# Helix packing in a minibinder against a Gfo/Idh/MocA-like protein

The starting design was a 72-residue minibinder that laid its first helix across a largely hydrophobic surface of strands and helix. Its target was a Gfo/Idh/MocA-like oxidoreductase N-terminal domain-containing protein from Bacteria candidate phyla.

Target sequence: MTLYRAAVIGCGRIGSTIDDEQVNKPQFRYPWAHAPAYIEAKGVELVAGADLATDRLRDFKQRWSVNALYTDYQQMLAQEQLDIVSITTRPKERAEIVIATAESGGVKAIYATKPMCVSLAEADAMIEACRQHGVILAIACHKNWSP

Starting binder: HLIKFVIKFIIFAIFLKEDPKLSDEEFEKIMKELKEMAKKFSDDSEDSKEDYKFMLKQMEENFEDQFKKKKQ

Predicted starting complex, target first:
């Protein structure tokens, strides 16, 4: 069984901290953020995180015991051998980051949050970059509550 | 919940793509399991239905280039 290396770009609410906002939410039953979901999943290890804000990176390190932290996601892509990359940044930046991640080589899958992008042209570009580089592009909605 | 299952979906998809020597039986079993998972969670939420449909389409396109023996 191969242990895949995962990273999160965007260490804010959806990437890391949103589960704190739910009163009495069991930590281990319904991870709503990407980082704890990688921690819970089998076959994958969360190894790195990227965010422009250093306070978010410091919090990310403390929460998830991740030591490979970057303010420049492209540096993370160049220095880490990543298989799966979650992109939870704001929609304005998302297409650029998805395309750069797909073009970095070696990444096998990208997990992007909705909305996918701000235009149909950006959506087409993201899909084509992933197709050209053999990258699986996964997109999912988030829900705040689940029984 | 949804994120946990999407990550599991991704891991299976990567595994299928990287092991081109899977037997026909192993391949069909894994594809059946992935389709059943996608159907189960698309029934949970209308928001999830298009996400799972898109992921399955992505996987089929990726495997088409590497596996000419996919189900037809």
């Amino acid at each position: 069984m191969t242990l895949y290396r995962a990273a999160v770009i965007g260490c804010g609410r959806i990437g890391s901290t949103i589960d704190d906002e739910q009163v009495n939410k069991p930590q281990f039953r319904y991870p709503w953020a990407h980082a704890p979901a990688y921690i819970e999943a089998k076959g994958v290890e969360l190894v790195a995180g990227a965010d422009l804000a250093t306070d978010r990176l410091r919090d990310f390190k403390q929460r998830w015991s991740v030591n490979a932290l970057y303010t420049d996601y492209q540096q993370m892509l160049a220095q880490e051998q990543l298989d799966i990359v979650s992109i939870t940044t704001r929609p304005k930046e998302r297409a650029e980051i998805v395309i750069a991640t797909a073009e970095s080589g070696g990444v096998k899958a990208i997990y992007a949050t909705k909305p996918m992008c701000v235009s149909l042209a950006e959506a087409d570009a993201m899909i084509e970059a992933c197709r050209q580089h053999g990258v699986i592009l996964a997109i999912a909605c988030h829900k705040n509550w689940s029984p | 919940h949804l994120i946990k299952f999407v990550i599991k979906f991704i891991i299976f998809a990567i595994f299928l793509k990287e092991d081109p020597k899977l037997s026909d039986e192993e391949f069909e079993k894994i594809m059946k399991e992935l389709k059943e998972m996608a159907k189960k969670f698309s029934d949970d939420s209308e928001d999830s239905k298009e996400d799972y449909k898109f992921m399955l389409k992505q996987m089929e396109e990726n495997f088409e280039d590497q596996f000419k023996k996919k189900k037809q």

All structures and outcomes here were computed predictions, with no assay behind them.

Binder I3, V6, I7 and I10 gathered around target Y111, while binder I11 and I14 reached target Y4. Salt bridges flanked this nonpolar stripe, from binder K4 to target E40 and from binder E18 to target K108. Each variant changed the best binder so far, called the template, and was compared with it.

## Helix 1 and the target's strands

E18M/D51I replaced the binder's bridge to target K108 and an aspartate in helix 3 that grazed target K114, A140 and C141. The predicted effect on binding was negative. No reliable pose emerged, so the new contacts were unknown. Losing the salt bridge was a plausible cost, but could not be separated from D51I.

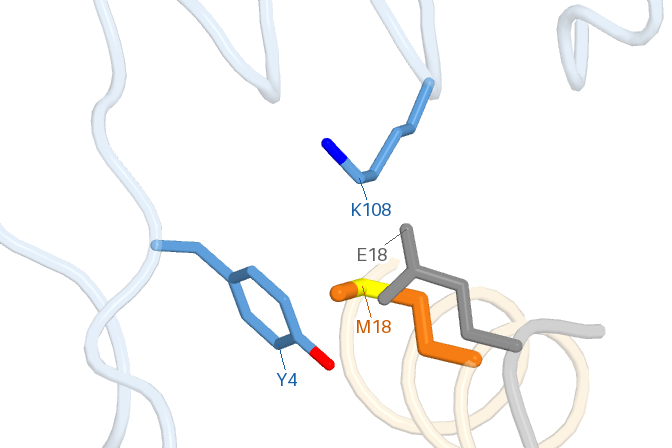
E18M beside target Y4 and K108, with the old side chain gray, the new one orange and target residues blue. The close-ups each come from a single predicted structure, whose polar contacts are dashed; only those that persist from model to model count as bonds in the text.

A13L/I14W enlarged an alanine that brushed target I136 and an isoleucine nestled among target Y4, I84, K108 and A109. Under these changes, modelled binding was worse. The binder could not be placed with confidence; perhaps two bulkier neighbours kept the helix from settling against the strands.

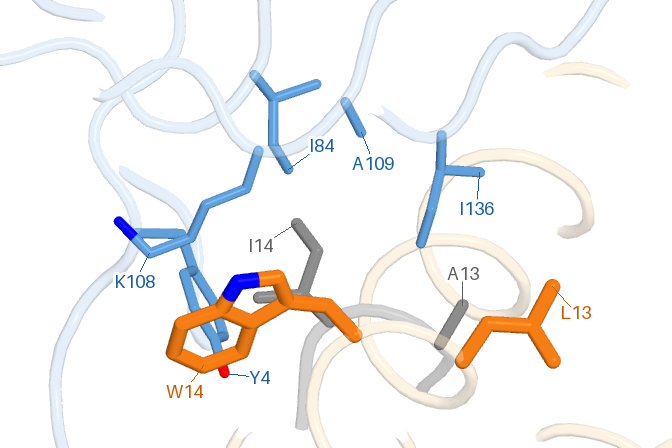
A13L/I14W with target Y4, I84, K108, A109 and I136.

I11Y/F15K changed an isoleucine resting on target Y4 and V44 and a phenylalanine that only skimmed that same tyrosine. This variant was predicted to bind more avidly than the template, and both changes were kept. Binder Y11 lay against target Y4 and G43, and binder K15 also met target Y4, although binder K4 lost its packing against target E40. Tyrosine and lysine both combine a nonpolar body with a polar tip, which may have suited the rim of the patch.

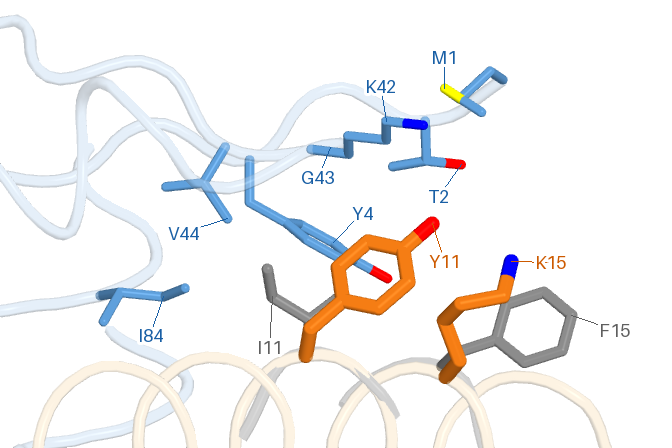
I11Y/F15K with target residues including Y4, G43 and V44.

Y11I/E18D removed that tyrosine from target Y4 and G43 and shortened the glutamate, which paired with target K108 and now hydrogen-bonded to target Y4. The computed effect on binding was negative. Binder I11 returned to target Y4 and V44, while binder D18 kept the salt bridge without the packing or hydrogen bond. The missing ring, the shorter reach or both could have been responsible.

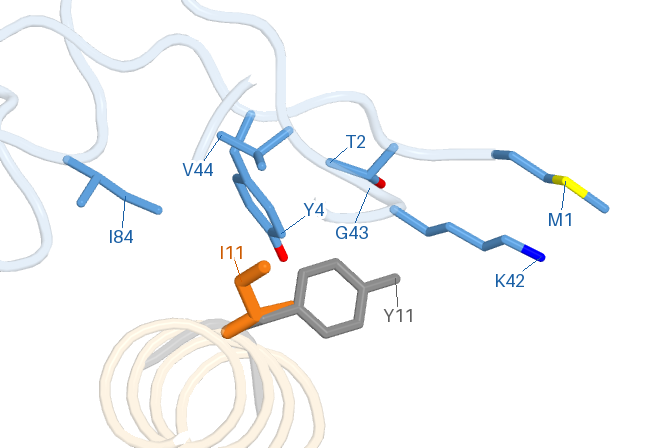
Y11I with target Y4, G43, V44 and their neighbours.

V6W/I14W replaced a valine lying on target Y111 and the isoleucine among target Y4, I84, K108 and A109. With this pair, predicted binding was far worse. As in the earlier variant containing I14W, there was no dependable pose, suggesting that this face had little room for indole rings.

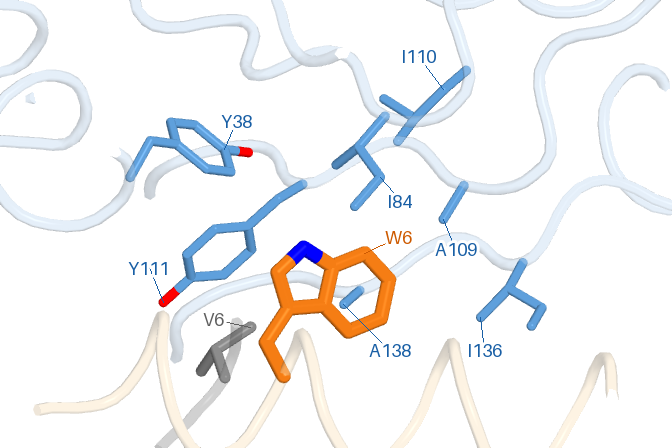
V6W with target residues including Y38, Y111 and A138.

## The N-terminus and the central stripe

H1S/I10L changed a histidine touching target Y30 and an isoleucine touching target I84, Y111 and A138. The variant was expected to bind more avidly and became the template. Binder S1 hydrogen-bonded to the backbone of target F28 and P31 and sat against target R29 and P31. Binder L10 traded target I84 for A109. Elsewhere, binder I3 and K4 gained target A37 and binder F54 reached target H142, while the hydrogen bond from binder E18 to target Y4 disappeared. A closer approach to the loop or a better-fitting leucine might have explained the gain.

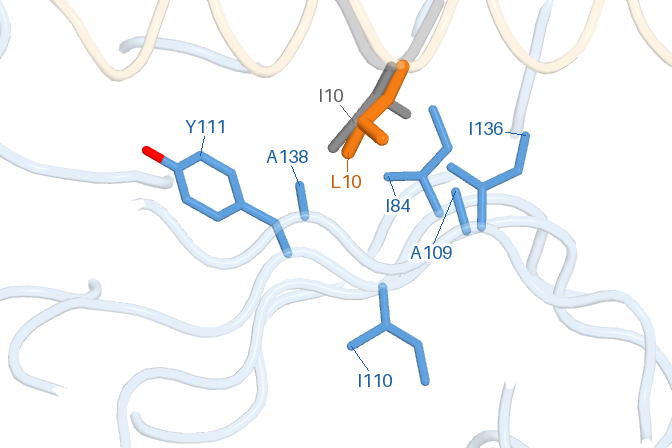
I10L with target I84, A109, Y111, A138 and nearby residues.

I14N/K15F put an amide in place of the isoleucine contacting target Y4, I84, K108 and A109, and replaced the lysine lying on target Y4. The predicted effect on binding was strongly negative. The pose shifted: binder N14 only grazed target T2 and Y4, binder F15 found no lasting partner, and binder S1 lost its backbone hydrogen bonds. A polar group in a hydrophobic site was a likely contributor.

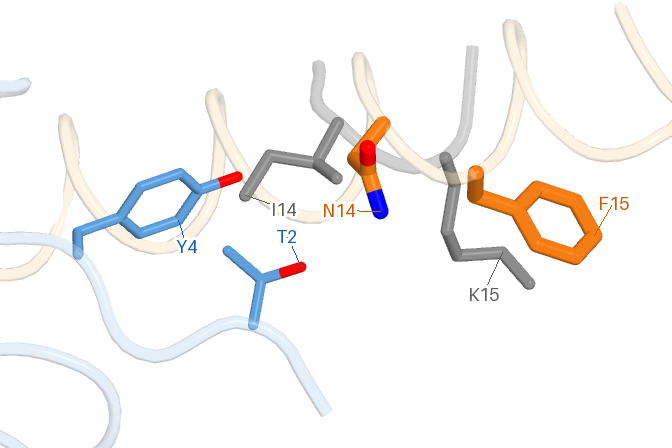
I14N/K15F near target T2 and Y4, with the old binder laid onto the new pose.

I14L/D44M changed the same isoleucine, along with a loop aspartate in slight contact with target R29. Under these changes, computed binding was worse. Binder L14 kept the isoleucine's partners, binder M44 met target F28, and binder E18 regained target Y4, but binder F54 left target H142. These contacts did not clearly explain the decline.

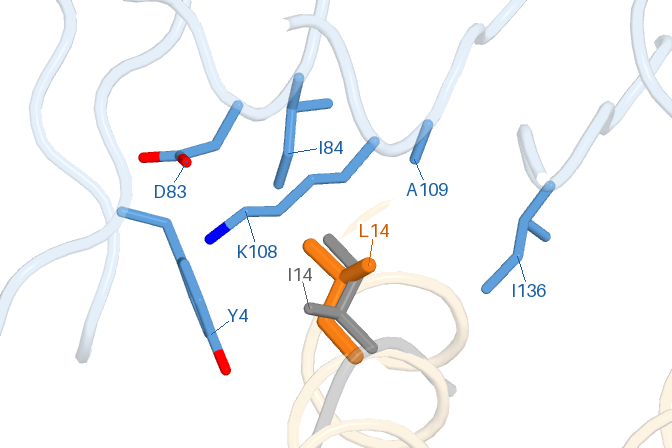
I14L with target residues including Y4, I84, K108 and A109.

K4R/I14V trimmed that isoleucine and replaced the lysine that lay on target P31 and A37 and bridged to target E40. The variant was predicted to bind about as well as the template and was not adopted. Binder R4 preserved the bridge, while binder V14 held target Y4 and K108 but released I84 and A109. Conserving the charge and a compact hydrophobic group was apparently enough.

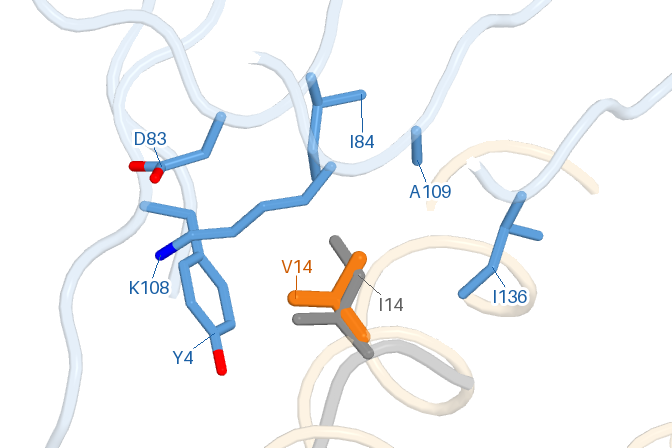
I14V with target Y4, I84, K108, A109 and their neighbours.

## Helix 3 and the preceding loop

F63M changed a single binder residue in helix 3 that had no persistent target contact. Its modelled effect on binding was positive, and it was carried forward. The methionine had no steady partner on the target either. However, binder S1 gained target Y30, binder D51 took over from F54 against target H142, and binder Q58 hydrogen-bonded to the backbone of target I139. The benefit was presumably indirect, perhaps through the seating of helix 3.

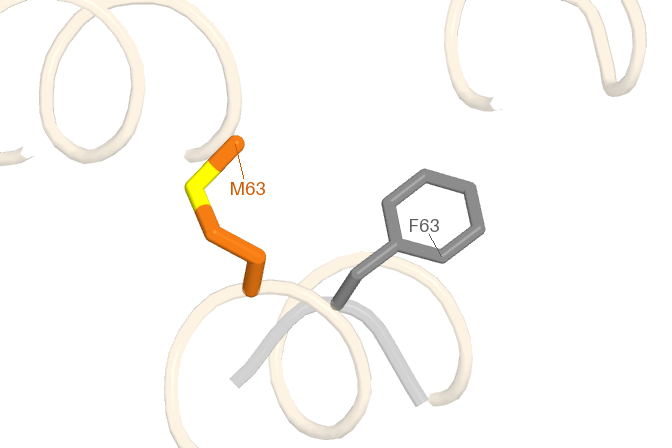
F63M, with the old binder laid onto the new pose and no target residue close enough to draw.

S48D/F54W replaced a serine without a regular target partner and a phenylalanine resting on target C141. With these changes, predicted binding was worse. Binder D48 remained unengaged and binder W54 still met target C141, while binder D43 slipped off target F28. The larger ring gained no new partner, and either it or the added charge may have disturbed the nearby loop.

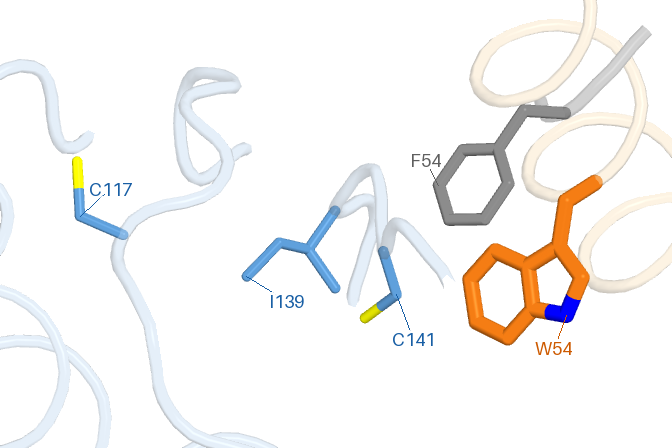
F54W with target C117, I139 and C141.

K4Q/F54W combined that change opposite target C141 with replacement of the lysine contacting target P31, A37 and E40. The variant was expected to bind less avidly than the template. Binder Q4 kept the packing but offered target E40 a hydrogen bond in place of a salt bridge, and binder W54 moved to target W145. Binder D44 gained a bridge to target R29, but binder D43 left target F28 and binder Q58 lost its backbone bond. Weaker charge pairing and the bulkier ring were both plausible causes.

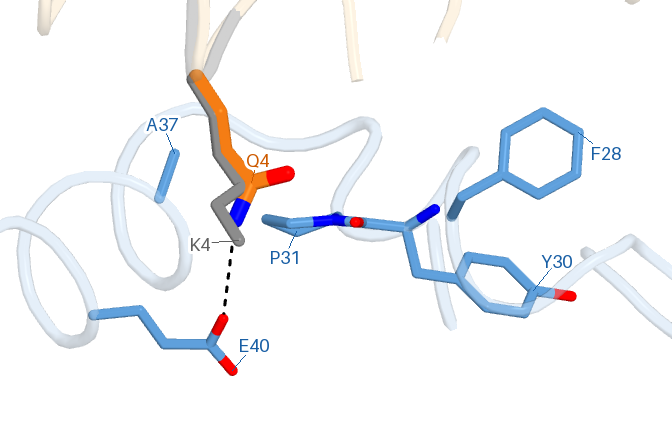
K4Q with target F28, Y30, P31, A37 and E40.

D43E/E50P lengthened the aspartate that sat on target F28 and bridged to target R29, and replaced a glutamate that brushed target K143. The computed effect on binding was strongly negative. Neither new residue held a target contact, and binder Q58 lost its backbone bond, although binder D47 picked up target R29. Proline lacks a backbone amide hydrogen and may have distorted helix 3; the longer acid may also have fitted the loop poorly.

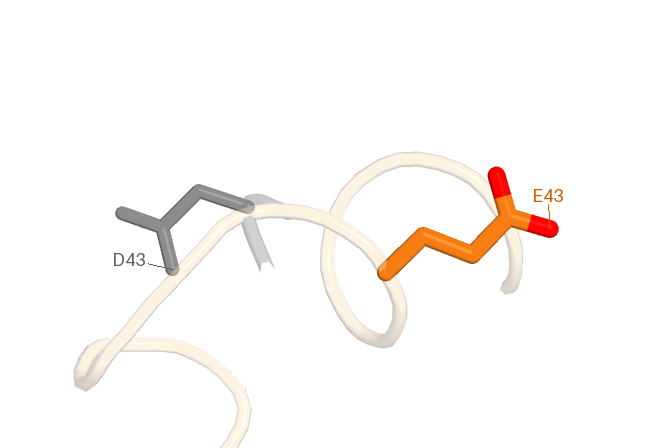
D43E, with the old binder overlaid on the new pose and no target residue near enough to show.

## The hydrophobic face and its rim

K4N/Y11V shortened the lysine at target P31, A37 and E40 and the tyrosine at target Y4 and G43. Under this pair, modelled binding was far worse. Binder N4 retained only target P31, and binder V11 touched target Y4 and V44, as isoleucine had. Giving up both the salt bridge and the ring probably loosened the helix at two points.

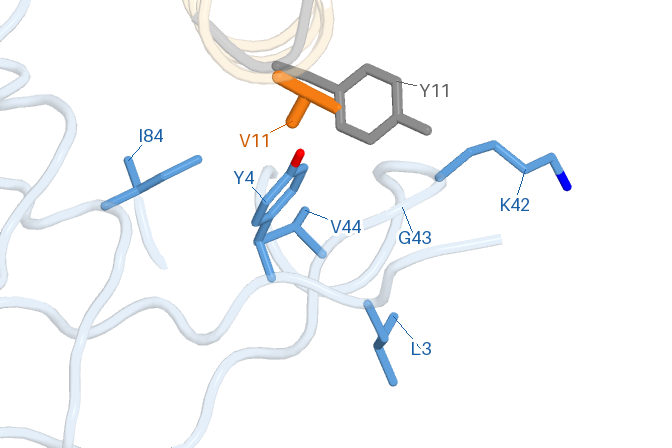
Y11V with target residues including Y4, G43 and V44.

I3M/M55V changed an isoleucine against target A33, H34, A37 and Y111 and a methionine against target A138 and A140. The variant was predicted to bind much less avidly than the template. Binder M3 gained target W32 and H142 but lost A37, while binder V55 made no stable contact. Binder D51 and Q58 also lost interactions, suggesting that helix 3 had loosened, whether through valine's short reach or crowding by the new methionine.

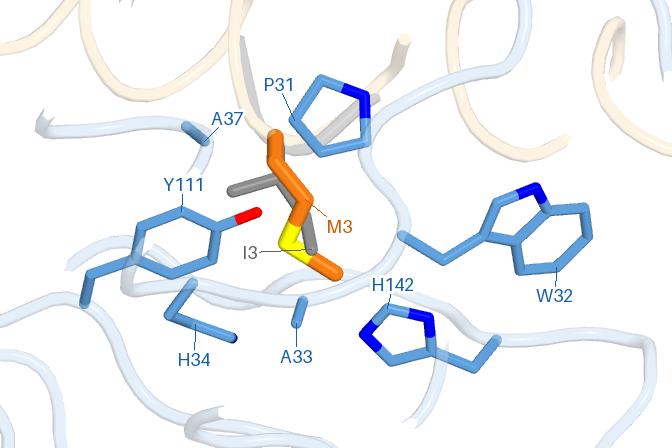
I3M with target residues including W32, H34, A37, Y111 and H142.

L10Q/F54S put polar groups where leucine had met target A109, Y111 and A138 and phenylalanine had met target C141. The predicted effect on binding was sharply negative. Binder Q10 kept target A109 and hydrogen-bonded to the backbone of target I110, but binder S54 disengaged and binder I7 lost target Y111. The new bond apparently could not repay the lost hydrophobic burial.

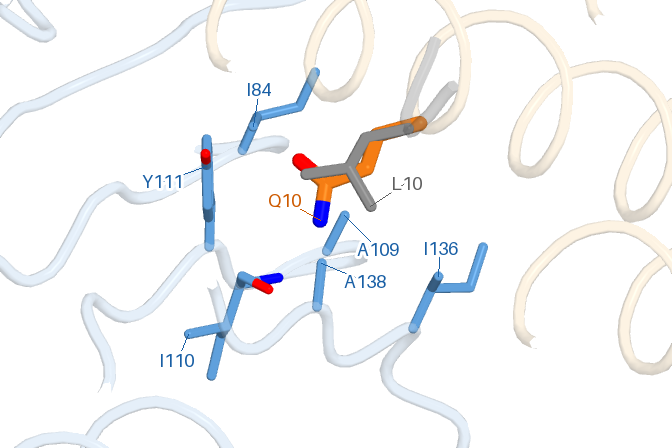
L10Q with target A109, I110, Y111, A138 and nearby residues.

L10F/Y11I enlarged the same leucine and replaced the tyrosine on target Y4 and G43. Under these changes, computed binding was far worse. Binder F10 added target I84, I110 and I136, and binder I11 touched target Y4, G43 and V44. Yet binder I7, I14 and E18 lost packing against target Y111, A109 and K108, respectively. The phenyl ring may have propped its neighbours away, though every variant that removed binder Y11 had also fared worse.

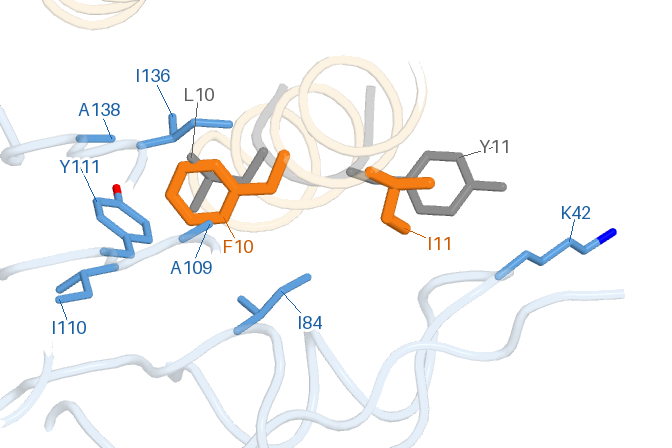
L10F/Y11I with target residues including I84, A109, Y111 and I136.

## The interface as a whole

The best design carried H1S/I10L/I11Y/F15K/F63M. It had a confidently modelled interface and was predicted to bind far better than the start.

Final binder: SLIKFVIKFLYFAIKLKEDPKLSDEEFEKIMKELKEMAKKFSDDSEDSKEDYKFMLKQMEENMEDQFKKKKQ

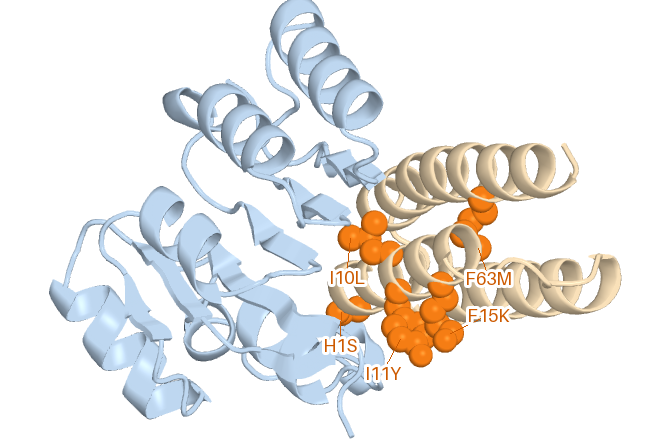
The whole final complex, with the target pale blue, the binder pale orange and side chains that differ from the start as orange spheres.

The predictions favored a stripe of aliphatic side chains at binder positions 3, 6, 7, 10 and 14, covering target Y111 and its surroundings. Leucine served at 10 and isoleucine at 14, where valine was tolerated alongside K4R. At the binder's rim, they favored serine at 1, tyrosine at 11 and lysine at 15, plus a long positive side chain at 4 for target E40 and glutamate at 18 for target K108.

Beyond helix 1, the preferred binder kept D43 by target F28 and R29, F54 on target C141, and M55 on target A138 and A140. Methionine at binder position 63, the only change tested alone, seemed to help indirectly.

Because the other changes came in pairs, the cautions were less certain. The predictions disfavored variants with bulky aromatics at binder positions 6, 10 or 14, polar groups at 10 or 14, tryptophan or serine at 54, valine at 55, proline in helix 3, or neutral replacements at the flanking salt bridges.